# A nanobody against a yeast 4'-phosphopantetheinyl transferase domain

A tryptophan lay among the helices of this binding site, in the company of phenylalanines, arginines and lysines. It belonged to the target, a 4'-phosphopantetheinyl transferase domain-containing protein from Debaryomycetaceae. The binder was a nanobody (VHH).

Target sequence, possibly a single domain of the protein: MNKYGLVLGIGADILQSTRIARLLTKSPSFVSKFSKRILHPTYEYPKLEKLAQSQQVQYLSGAWCAKEAVFKTLDLPDQKQFEFKSWYRYYDSNGKPYIKNDMYKHSDEEFHLSISHDDSIVMATVLRQKIINV

Starting nanobody: QVQLQESGGGLVQPGGSLRLSCAASGFTLGSYDTSWVRQAPGEGREWVSTILWGSVLTYYADSVEGRFTIARDNVKNTLYLLMDSLKSDDTAVYYCARDPSDSLSEDYDYWGQGTQVTVSS

The predicted pose of the binder on its target:
């Protein structure tokens, strides 16, 4: 069986983690409101609660950046319905990162993820592929 | 040159409504996080609401959530604050401000002149 990947889109996002840190200073409850909107409630939010505050900024920055990159790969109908908290990062047995949404209607697609950090800069790249068996 | 210009303030009775506008020039509103901030007489500045660039997420201070709505019109490059169910505690000068994204130590990098909102019977 031959598998081919048709590229349907590529998305990239770059941000300074200081942007996220600054947003979190706006009010005492902002961290909770922002985090619940950005993070998957089952697979991501509980993990945030176990982190020290400096680690929380980095965790949120990576999640936000990755999900913005996903958004840029999507067709307009899926962009219109986009919710950050519906997507989550996962890793295969080799530790390679992917990102998925269990409610996403196209089961023949994969979203490959790469995240890089340098100081306060976070970059994410997402490749959306349709998998075709010939 | 970056400029922000607020309008729409005024005198209103408790329970009333107002819509504030903030016309932006010299930058694209959709490329920055932007906020409404208010200052009551003799008090410090209080964050009211923020709209994030890119994904249009909105956030509100607990004191205004459910009553105020922030919105952005990318065609007119204008930020709005729709204020419903106004209370005397909402009396303040309201500013729109651009949120810097690259420094923890900086205040908002650009401010409007402010517009007065007065809630009294």
């Amino acid at each position: 069986m031959n598998k081919y990947g048709l590229v349907l889109g590529i998305g990239a996002d770059i941000l300074q983690s200081t942007r996220i840190a600054r947003l979190l200073t706006k009010s005492p409850s902002f961290v909770s409101k922002f985090s619940k909107r950005i993070l998957h409630p089952t697979y991501e939010y509980p993990k945030l609660e176990k982190l020290a505050q400096s680690q929380q900024v980095q965790y949120l920055s990576g999640a936000w950046c990755a999900k913005e990159a996903v958004f840029k790969t999507l067709d307009l109908p899926d962009q219109k319905q986009f919710e950050f908290k519906s997507w989550y990062r996962y890793y295969d047995s080799n530790g390679k990162p992917y990102i998925k949404n269990d409610m996403y209607k196209h089961s023949d697609e994969e979203f490959h993820l790469s995240i890089s950090h340098d100081d306060s800069i976070v970059m994410a790249t997402v490749l959306r592929q349709k998998i075709i068996n010939v | 040159q970056v400029q922000l210009q607020e309008s729409g303030g005024g005198l209103v009775q408790p329970g009333g409504s107002l819509r504030l506008s903030c016309a932006a020039s010299g930058f694209t509103l959709g490329s920055y996080d932007t906020s409404w901030v208010r200052q009551a007489p003799g008090e410090g500045r209080e964050w009211v609401s923020t709209i994030l660039w890119g994904s249009v997420l909105t956030y509100y201070a607990d004191s205004v959530e459910g009553r105020f709505t922030i919105a952005r019109d990318n065609v007119k490059n204008t930020l709005y604050l729709l204020m419903d169910s106004l209370k005397s505690d909402d009396t303040a000068v309201y500013y729109c401000a651009r949120d810097p994204s690259d420094s923890l130590s900086e205040d908002y990098d650009y401010w409007g002149q402010g517009t007065q909102v007065t809630v009294s019977s």

All structures and binding changes described here were computed, not measured. Each variant was built from the best design so far, the incumbent, and compared with it. Numbering is sequential along each chain and follows no antibody scheme.

## Gly54Met

Binder Gly54, in CDR2, had no steady contact with the target. Under Gly54Met, predicted affinity moved downward. The variant could not be placed reliably on the target, so contacts offered no explanation.

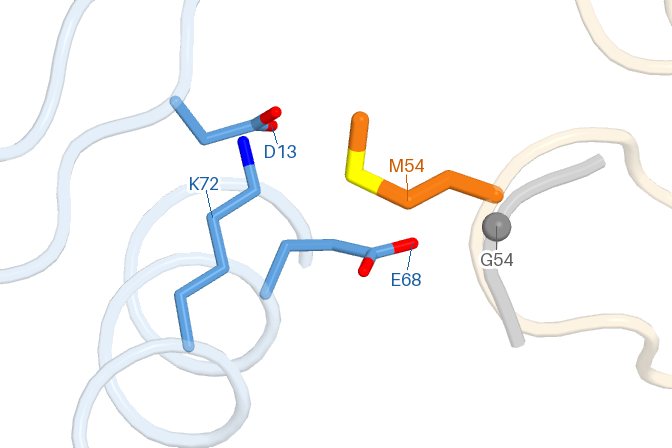
Gly54Met near target Asp13, Glu68 and Lys72, with the old residue gray, the new one orange and target residues blue. Only one of the repeated predictions is pictured each time, with dashes for its possible hydrogen bonds; the text counts only contacts that most of the models share.

## Ser35Glu + Thr50Leu + Ser101Glu + Tyr108Asn

Target Lys26 was grazed by binder Ser35 in CDR1, packed against Thr50 in CDR2 and hydrogen-bonded to Tyr108 in CDR3. Binder Ser101, also in CDR3, had a backbone hydrogen bond with target Thr18. The computed verdict on replacing all four was a loss. No dependable pose emerged. Disturbing the polar surroundings of the lysine may have hurt, but no single change could be blamed.

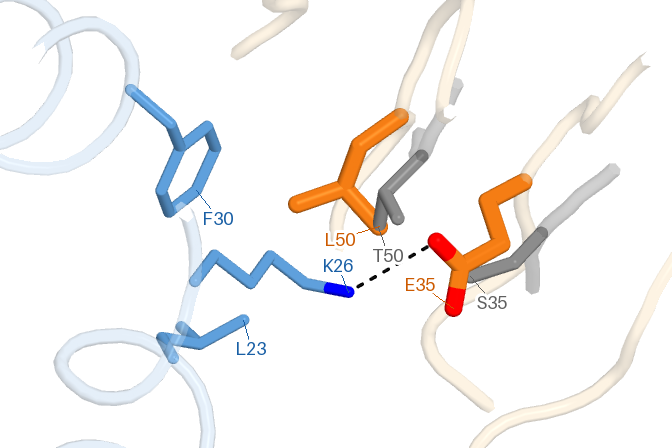
Thr50Leu and Ser35Glu with target Leu23, Lys26 and Phe30.

## Leu52Asp

Binder Leu52, in CDR2, rested against target Leu23 and Trp64. Introduced into this binder, Leu52Asp was a large setback for predicted binding. The pose became uncertain, probably because a carboxylate is costly to bury between nonpolar side chains.

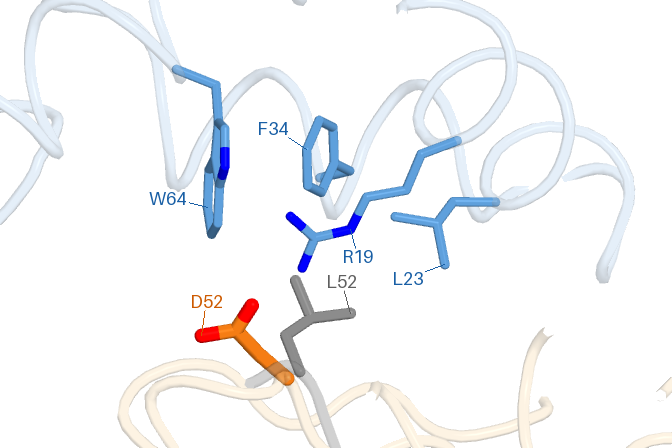
Leu52Asp, laid onto the earlier design's pose, with target Arg19, Leu23, Phe34 and Trp64.

## Leu57Trp

Binder Leu57, in CDR2, lay against target Arg37 and Trp64. Once Leu57Trp was in the sequence, modelled affinity was much higher, and the variant became the incumbent.

The tryptophan kept both partners and also reached target Ile38 and Phe84, suggesting that its broad indole filled space that leucine had left open. This apparently outweighed losses nearby: binder Thr58 and Tyr60 gave up backbone hydrogen bonds with target Arg37 and Lys33, respectively, and binder Tyr59 no longer leaned on that arginine.

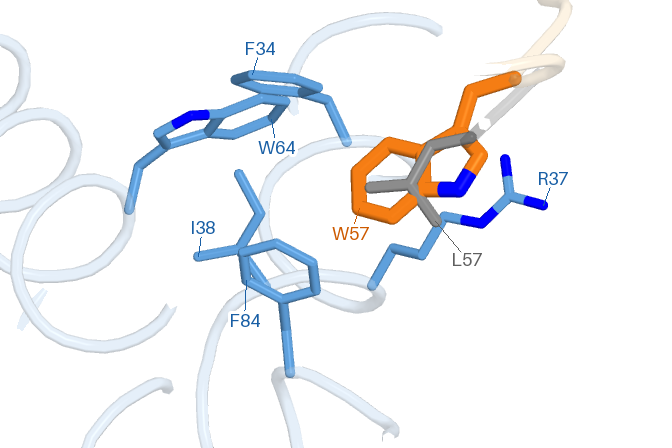
Leu57Trp with target Phe34, Arg37, Ile38, Trp64 and Phe84.

## Tyr59Thr

Binder Tyr59, in CDR2, covered target Phe30, Lys33 and Phe34. Under Tyr59Thr, predicted affinity fell steeply. Threonine reached only Phe30. A short, branched side chain probably could not replace a ring spanning two phenylalanines and a lysine.

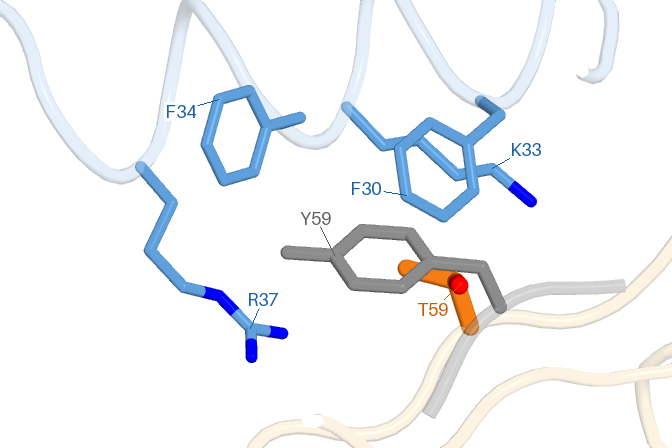
Tyr59Thr with target Phe30, Lys33, Phe34 and Arg37.

## Trp53Arg + Gly54Met + Trp57Leu + Tyr108Phe

In the binder's CDR2, Trp53 met target Arg19 through packing and a backbone hydrogen bond, Gly54 had no steady partner, and Trp57 nestled among target Arg37, Ile38, Trp64 and Phe84. Binder Tyr108 touched target Arg22 and hydrogen-bonded to Lys26. For the four changes together, the computed verdict was a heavy loss.

No reliable pose was found. Undoing the favorable tryptophan at position 57 was a likely contributor, although placing arginine beside arginine, removing the tyrosine hydroxyl or adding the methionine could also have mattered.

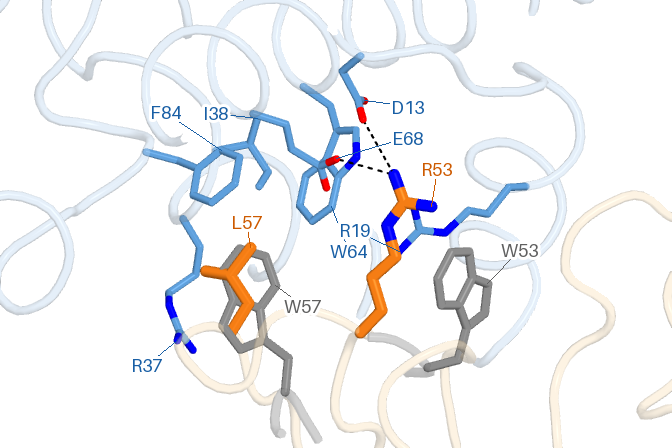
Trp57Leu and Trp53Arg with target residues including Arg19, Arg37, Ile38, Trp64 and Phe84.

## Ser101Gly

Binder Ser101 linked CDR3 to target Thr18 through a backbone hydrogen bond. Ser101Gly proved a major setback for modelled binding and left no trustworthy pose. Glycine can still form backbone bonds, so the cause may have been added flexibility in the loop.

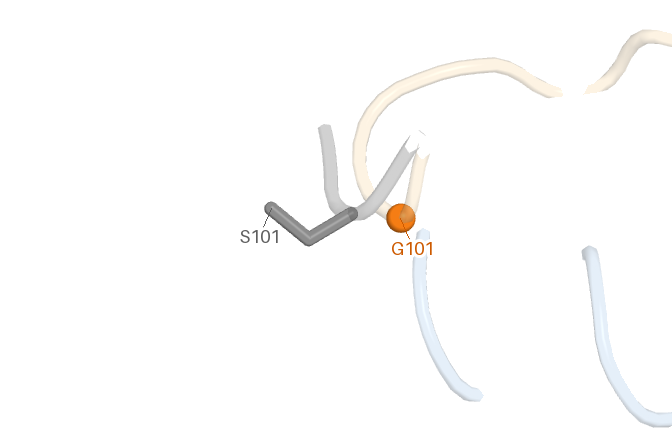
Ser101Gly, with no target residue close enough to be drawn.

## Ser55Trp

Binder Ser55, in CDR2, had hydrogen-bonded to target Glu68 at the start but had no steady contact in the incumbent. With Ser55Trp in the sequence, expected affinity was far higher. This variant became the incumbent, carrying both Trp55 and Trp57.

The new residue packed against target Glu68, Phe71, Phe82 and Phe84 and hydrogen-bonded to the glutamate. Tryptophan probably suited this mixed patch because it offers an aromatic face to phenylalanines and an NH donor to a carboxylate.

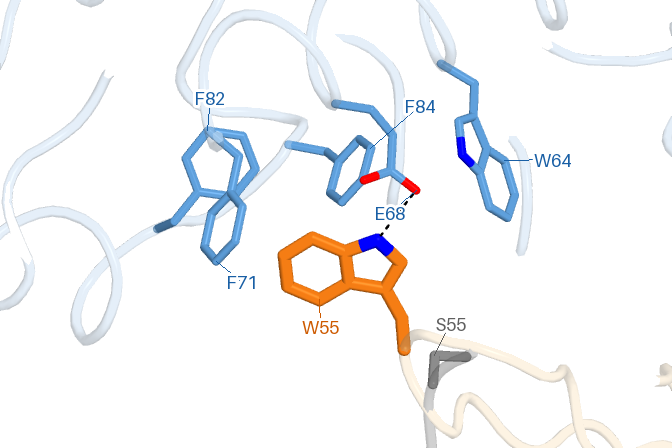
Ser55Trp with target Trp64, Glu68, Phe71, Phe82 and Phe84.

## Gly54Arg

Binder Gly54 still lacked a steady partner. Under Gly54Arg, predicted affinity hardly moved, and the incumbent stayed. The arginine lay against target Glu68 and formed a salt bridge with it, while binder Trp53 lost its backbone hydrogen bond with target Arg19. The two effects may have cancelled.

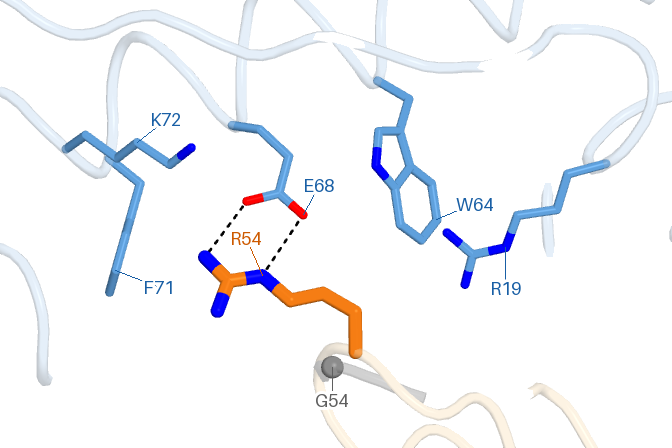
Gly54Arg with target Arg19, Trp64, Glu68, Phe71 and Lys72.

## Tyr59His

Tyr59His put a different ring where the binder's tyrosine met target Phe30, Lys33 and Phe34. The computed verdict was a large loss. Histidine touched the same residues, so the contacts alone did not explain it. Its smaller, more polar ring may have matched this largely nonpolar surface poorly.

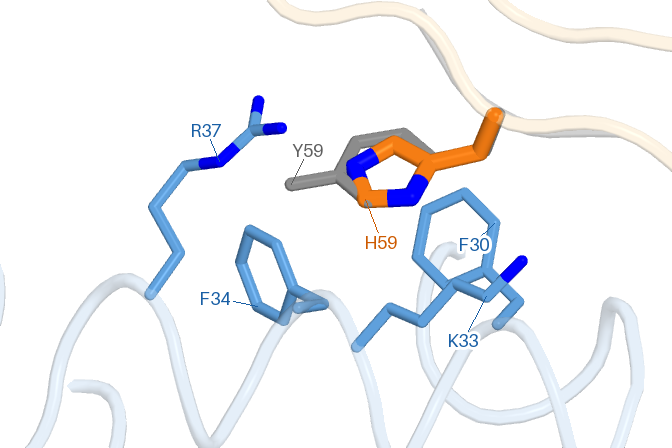
Tyr59His with target Phe30, Lys33, Phe34 and Arg37.

## Thr58Arg

Binder Thr58, between two aromatic residues of CDR2, only brushed target Arg37. Introduced here, Thr58Arg was a severe setback for predicted binding. The variant had no well-defined pose. Repulsion from the target's arginine was a plausible cause, as was crowding.

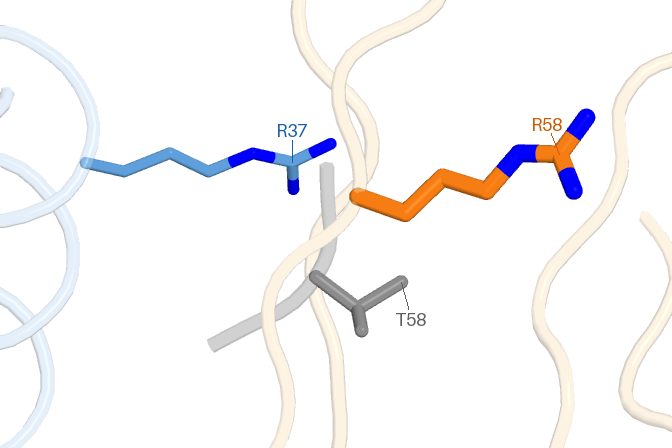
Thr58Arg with target Arg37.

## Asp107Glu

Binder Asp107, in CDR3, made no lasting contact with the target. Once Asp107Glu was in place, modelled affinity was essentially unchanged, and the aspartate was kept. The longer acid just reached target Arg22, presumably too lightly to matter.

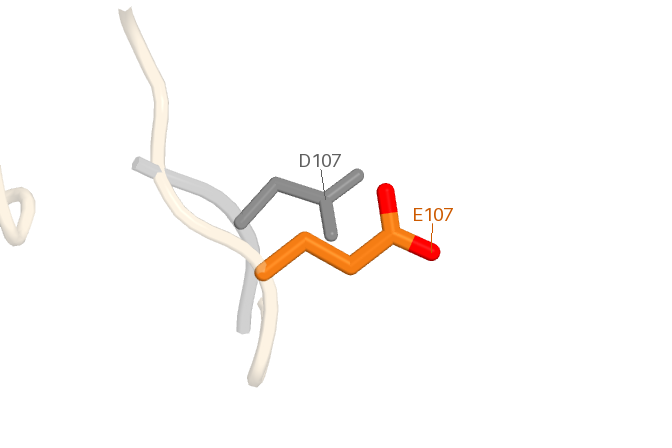
Asp107Glu, with no target residue near enough to be drawn.

## Trp53Gly + Pro100Ala + Ser101Thr + Leu104Pro

Binder Trp53 lay against target Arg19 and shared a backbone hydrogen bond with it. In CDR3, Pro100 rested on target Arg22 and Leu104 on target Thr18, while Ser101 by now only grazed target Gln16. Under the four changes, predicted affinity moved upward, and all were carried into the new incumbent.

Binder Thr101 packed against target Arg19, bonded to it backbone to backbone, and made a backbone hydrogen bond with target Thr18. Binder Gly53 kept its backbone bond without the packing. Ala100 and Pro104 merely skimmed target Arg22, which gained a salt bridge to binder Asp107. CDR3 may have settled more snugly against the helix, but no change could be credited alone.

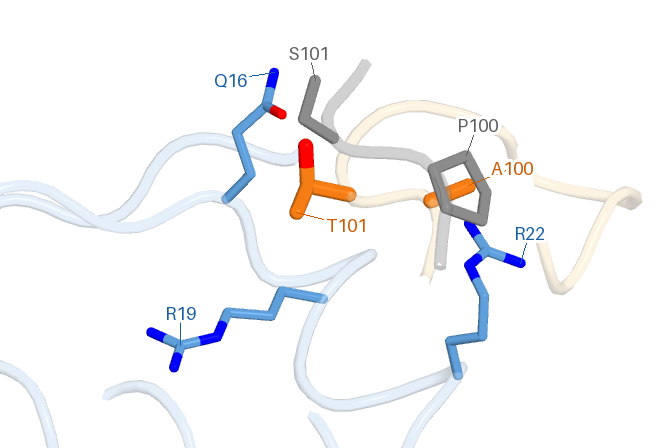
Ser101Thr and Pro100Ala with target Gln16, Arg19 and Arg22.

## Tyr59Met

Binder Tyr59 still lay across target Phe30, Lys33 and Phe34. For Tyr59Met, the computed verdict was a loss. Methionine kept the same partners, so the difference presumably lay in the quality of packing. Like threonine and histidine, it lacked tyrosine's broad, flat surface.

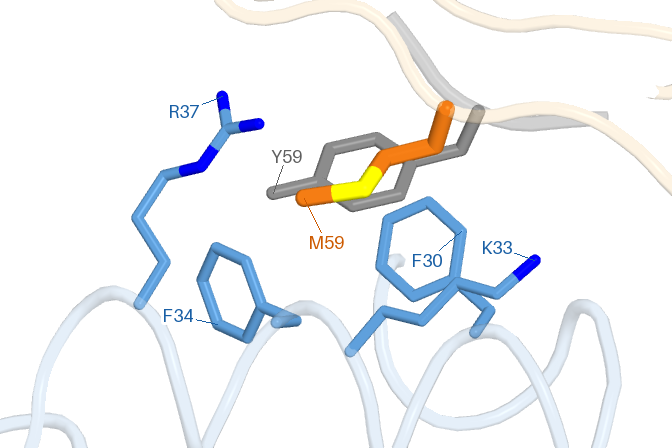
Tyr59Met with target Phe30, Lys33, Phe34 and Arg37.

## Asp33Glu

Binder Asp33, in CDR1, formed a salt bridge with target Arg19. In this binder, Asp33Glu was a setback for expected binding. The bridge survived, but binder Leu52 lost its packing with target Leu23 and Phe34, and binder Thr101 lost its backbone bond with target Arg19. The extra methylene may have preserved the charge pair by pushing neighboring contacts apart.

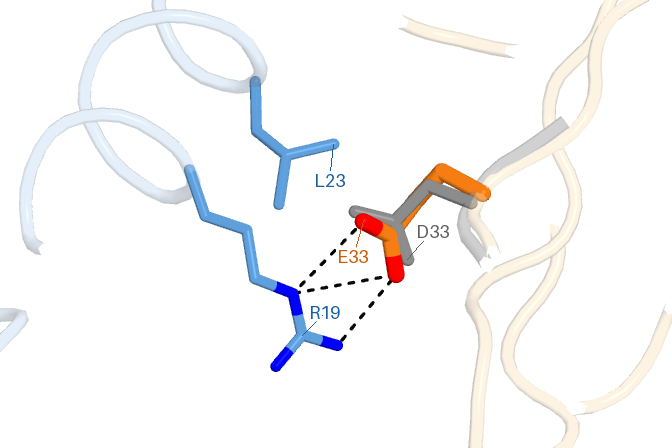
Asp33Glu with target Arg19 and Leu23.

## Asp107Ser

Binder Asp107 now held a salt bridge with target Arg22. With Asp107Ser in the sequence, predicted affinity was about the same, and the incumbent stood. Serine made only glancing contact with target Arg22 and Thr25. The bridge therefore seemed to contribute little, as is common for charge pairs exposed to water.

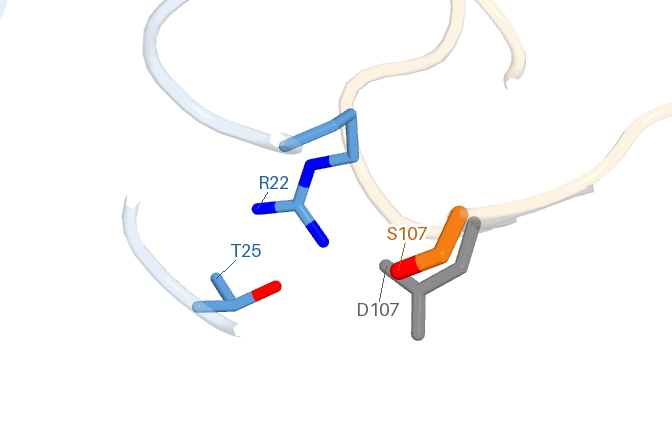
Asp107Ser with target Arg22 and Thr25.

## The resulting design

The best design carried Trp53Gly + Ser55Trp + Leu57Trp + Pro100Ala + Ser101Thr + Leu104Pro. It was predicted to bind far better than the starting nanobody, with a confidently modelled interface.

Final sequence: QVQLQESGGGLVQPGGSLRLSCAASGFTLGSYDTSWVRQAPGEGREWVSTILGGWVWTYYADSVEGRFTIARDNVKNTLYLLMDSLKSDDTAVYYCARDATDSPSEDYDYWGQGTQVTVSS

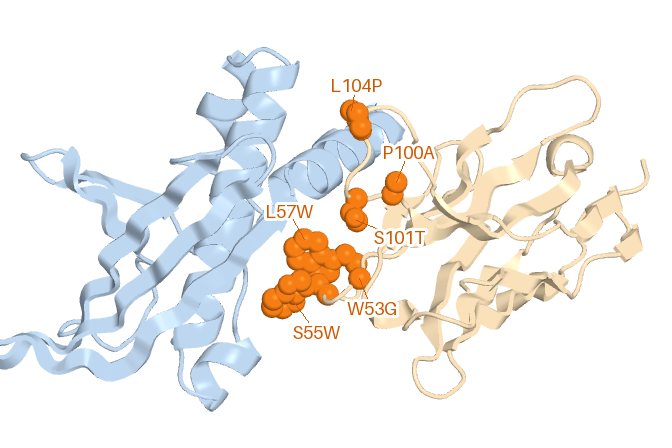
The whole final complex, with the target pale blue, the binder pale orange and side chains that differ from the start as orange spheres.

## What this target wanted from a binder

Above all, the predictions favored large aromatic side chains at particular CDR2 positions. Binder Trp55 covered target Phe71, Phe82 and Phe84 while bonding to Glu68, and binder Trp57 met target Arg37, Ile38 and Phe84. Both touched target Trp64, and each brought a large predicted gain as a single change. Beside them, the predictions preferred nonpolar leucine to aspartate at binder position 52, and tyrosine to every alternative tried at 59.

Along the target's basic helix, the favored design placed a short acid, Asp33, against target Arg19, and a small hydroxyl-bearing residue, Thr101, beside target Thr18 and Arg19. Binder Asp99 and Tyr108 engaged target Lys26, and framework Trp47, Asp62 and Glu65 added contacts, although none of these five was tested alone. Binder position 107 tolerated both glutamate and serine.

The predictions argued against aspartate at binder position 52, methionine at 54, arginine at 58, glycine at 101 and a longer acid at 33. Variants that added a salt bridge at 54 or removed one at 107 changed little in modelled binding. The clearest computed rewards came from covering more of the target's aromatic surface.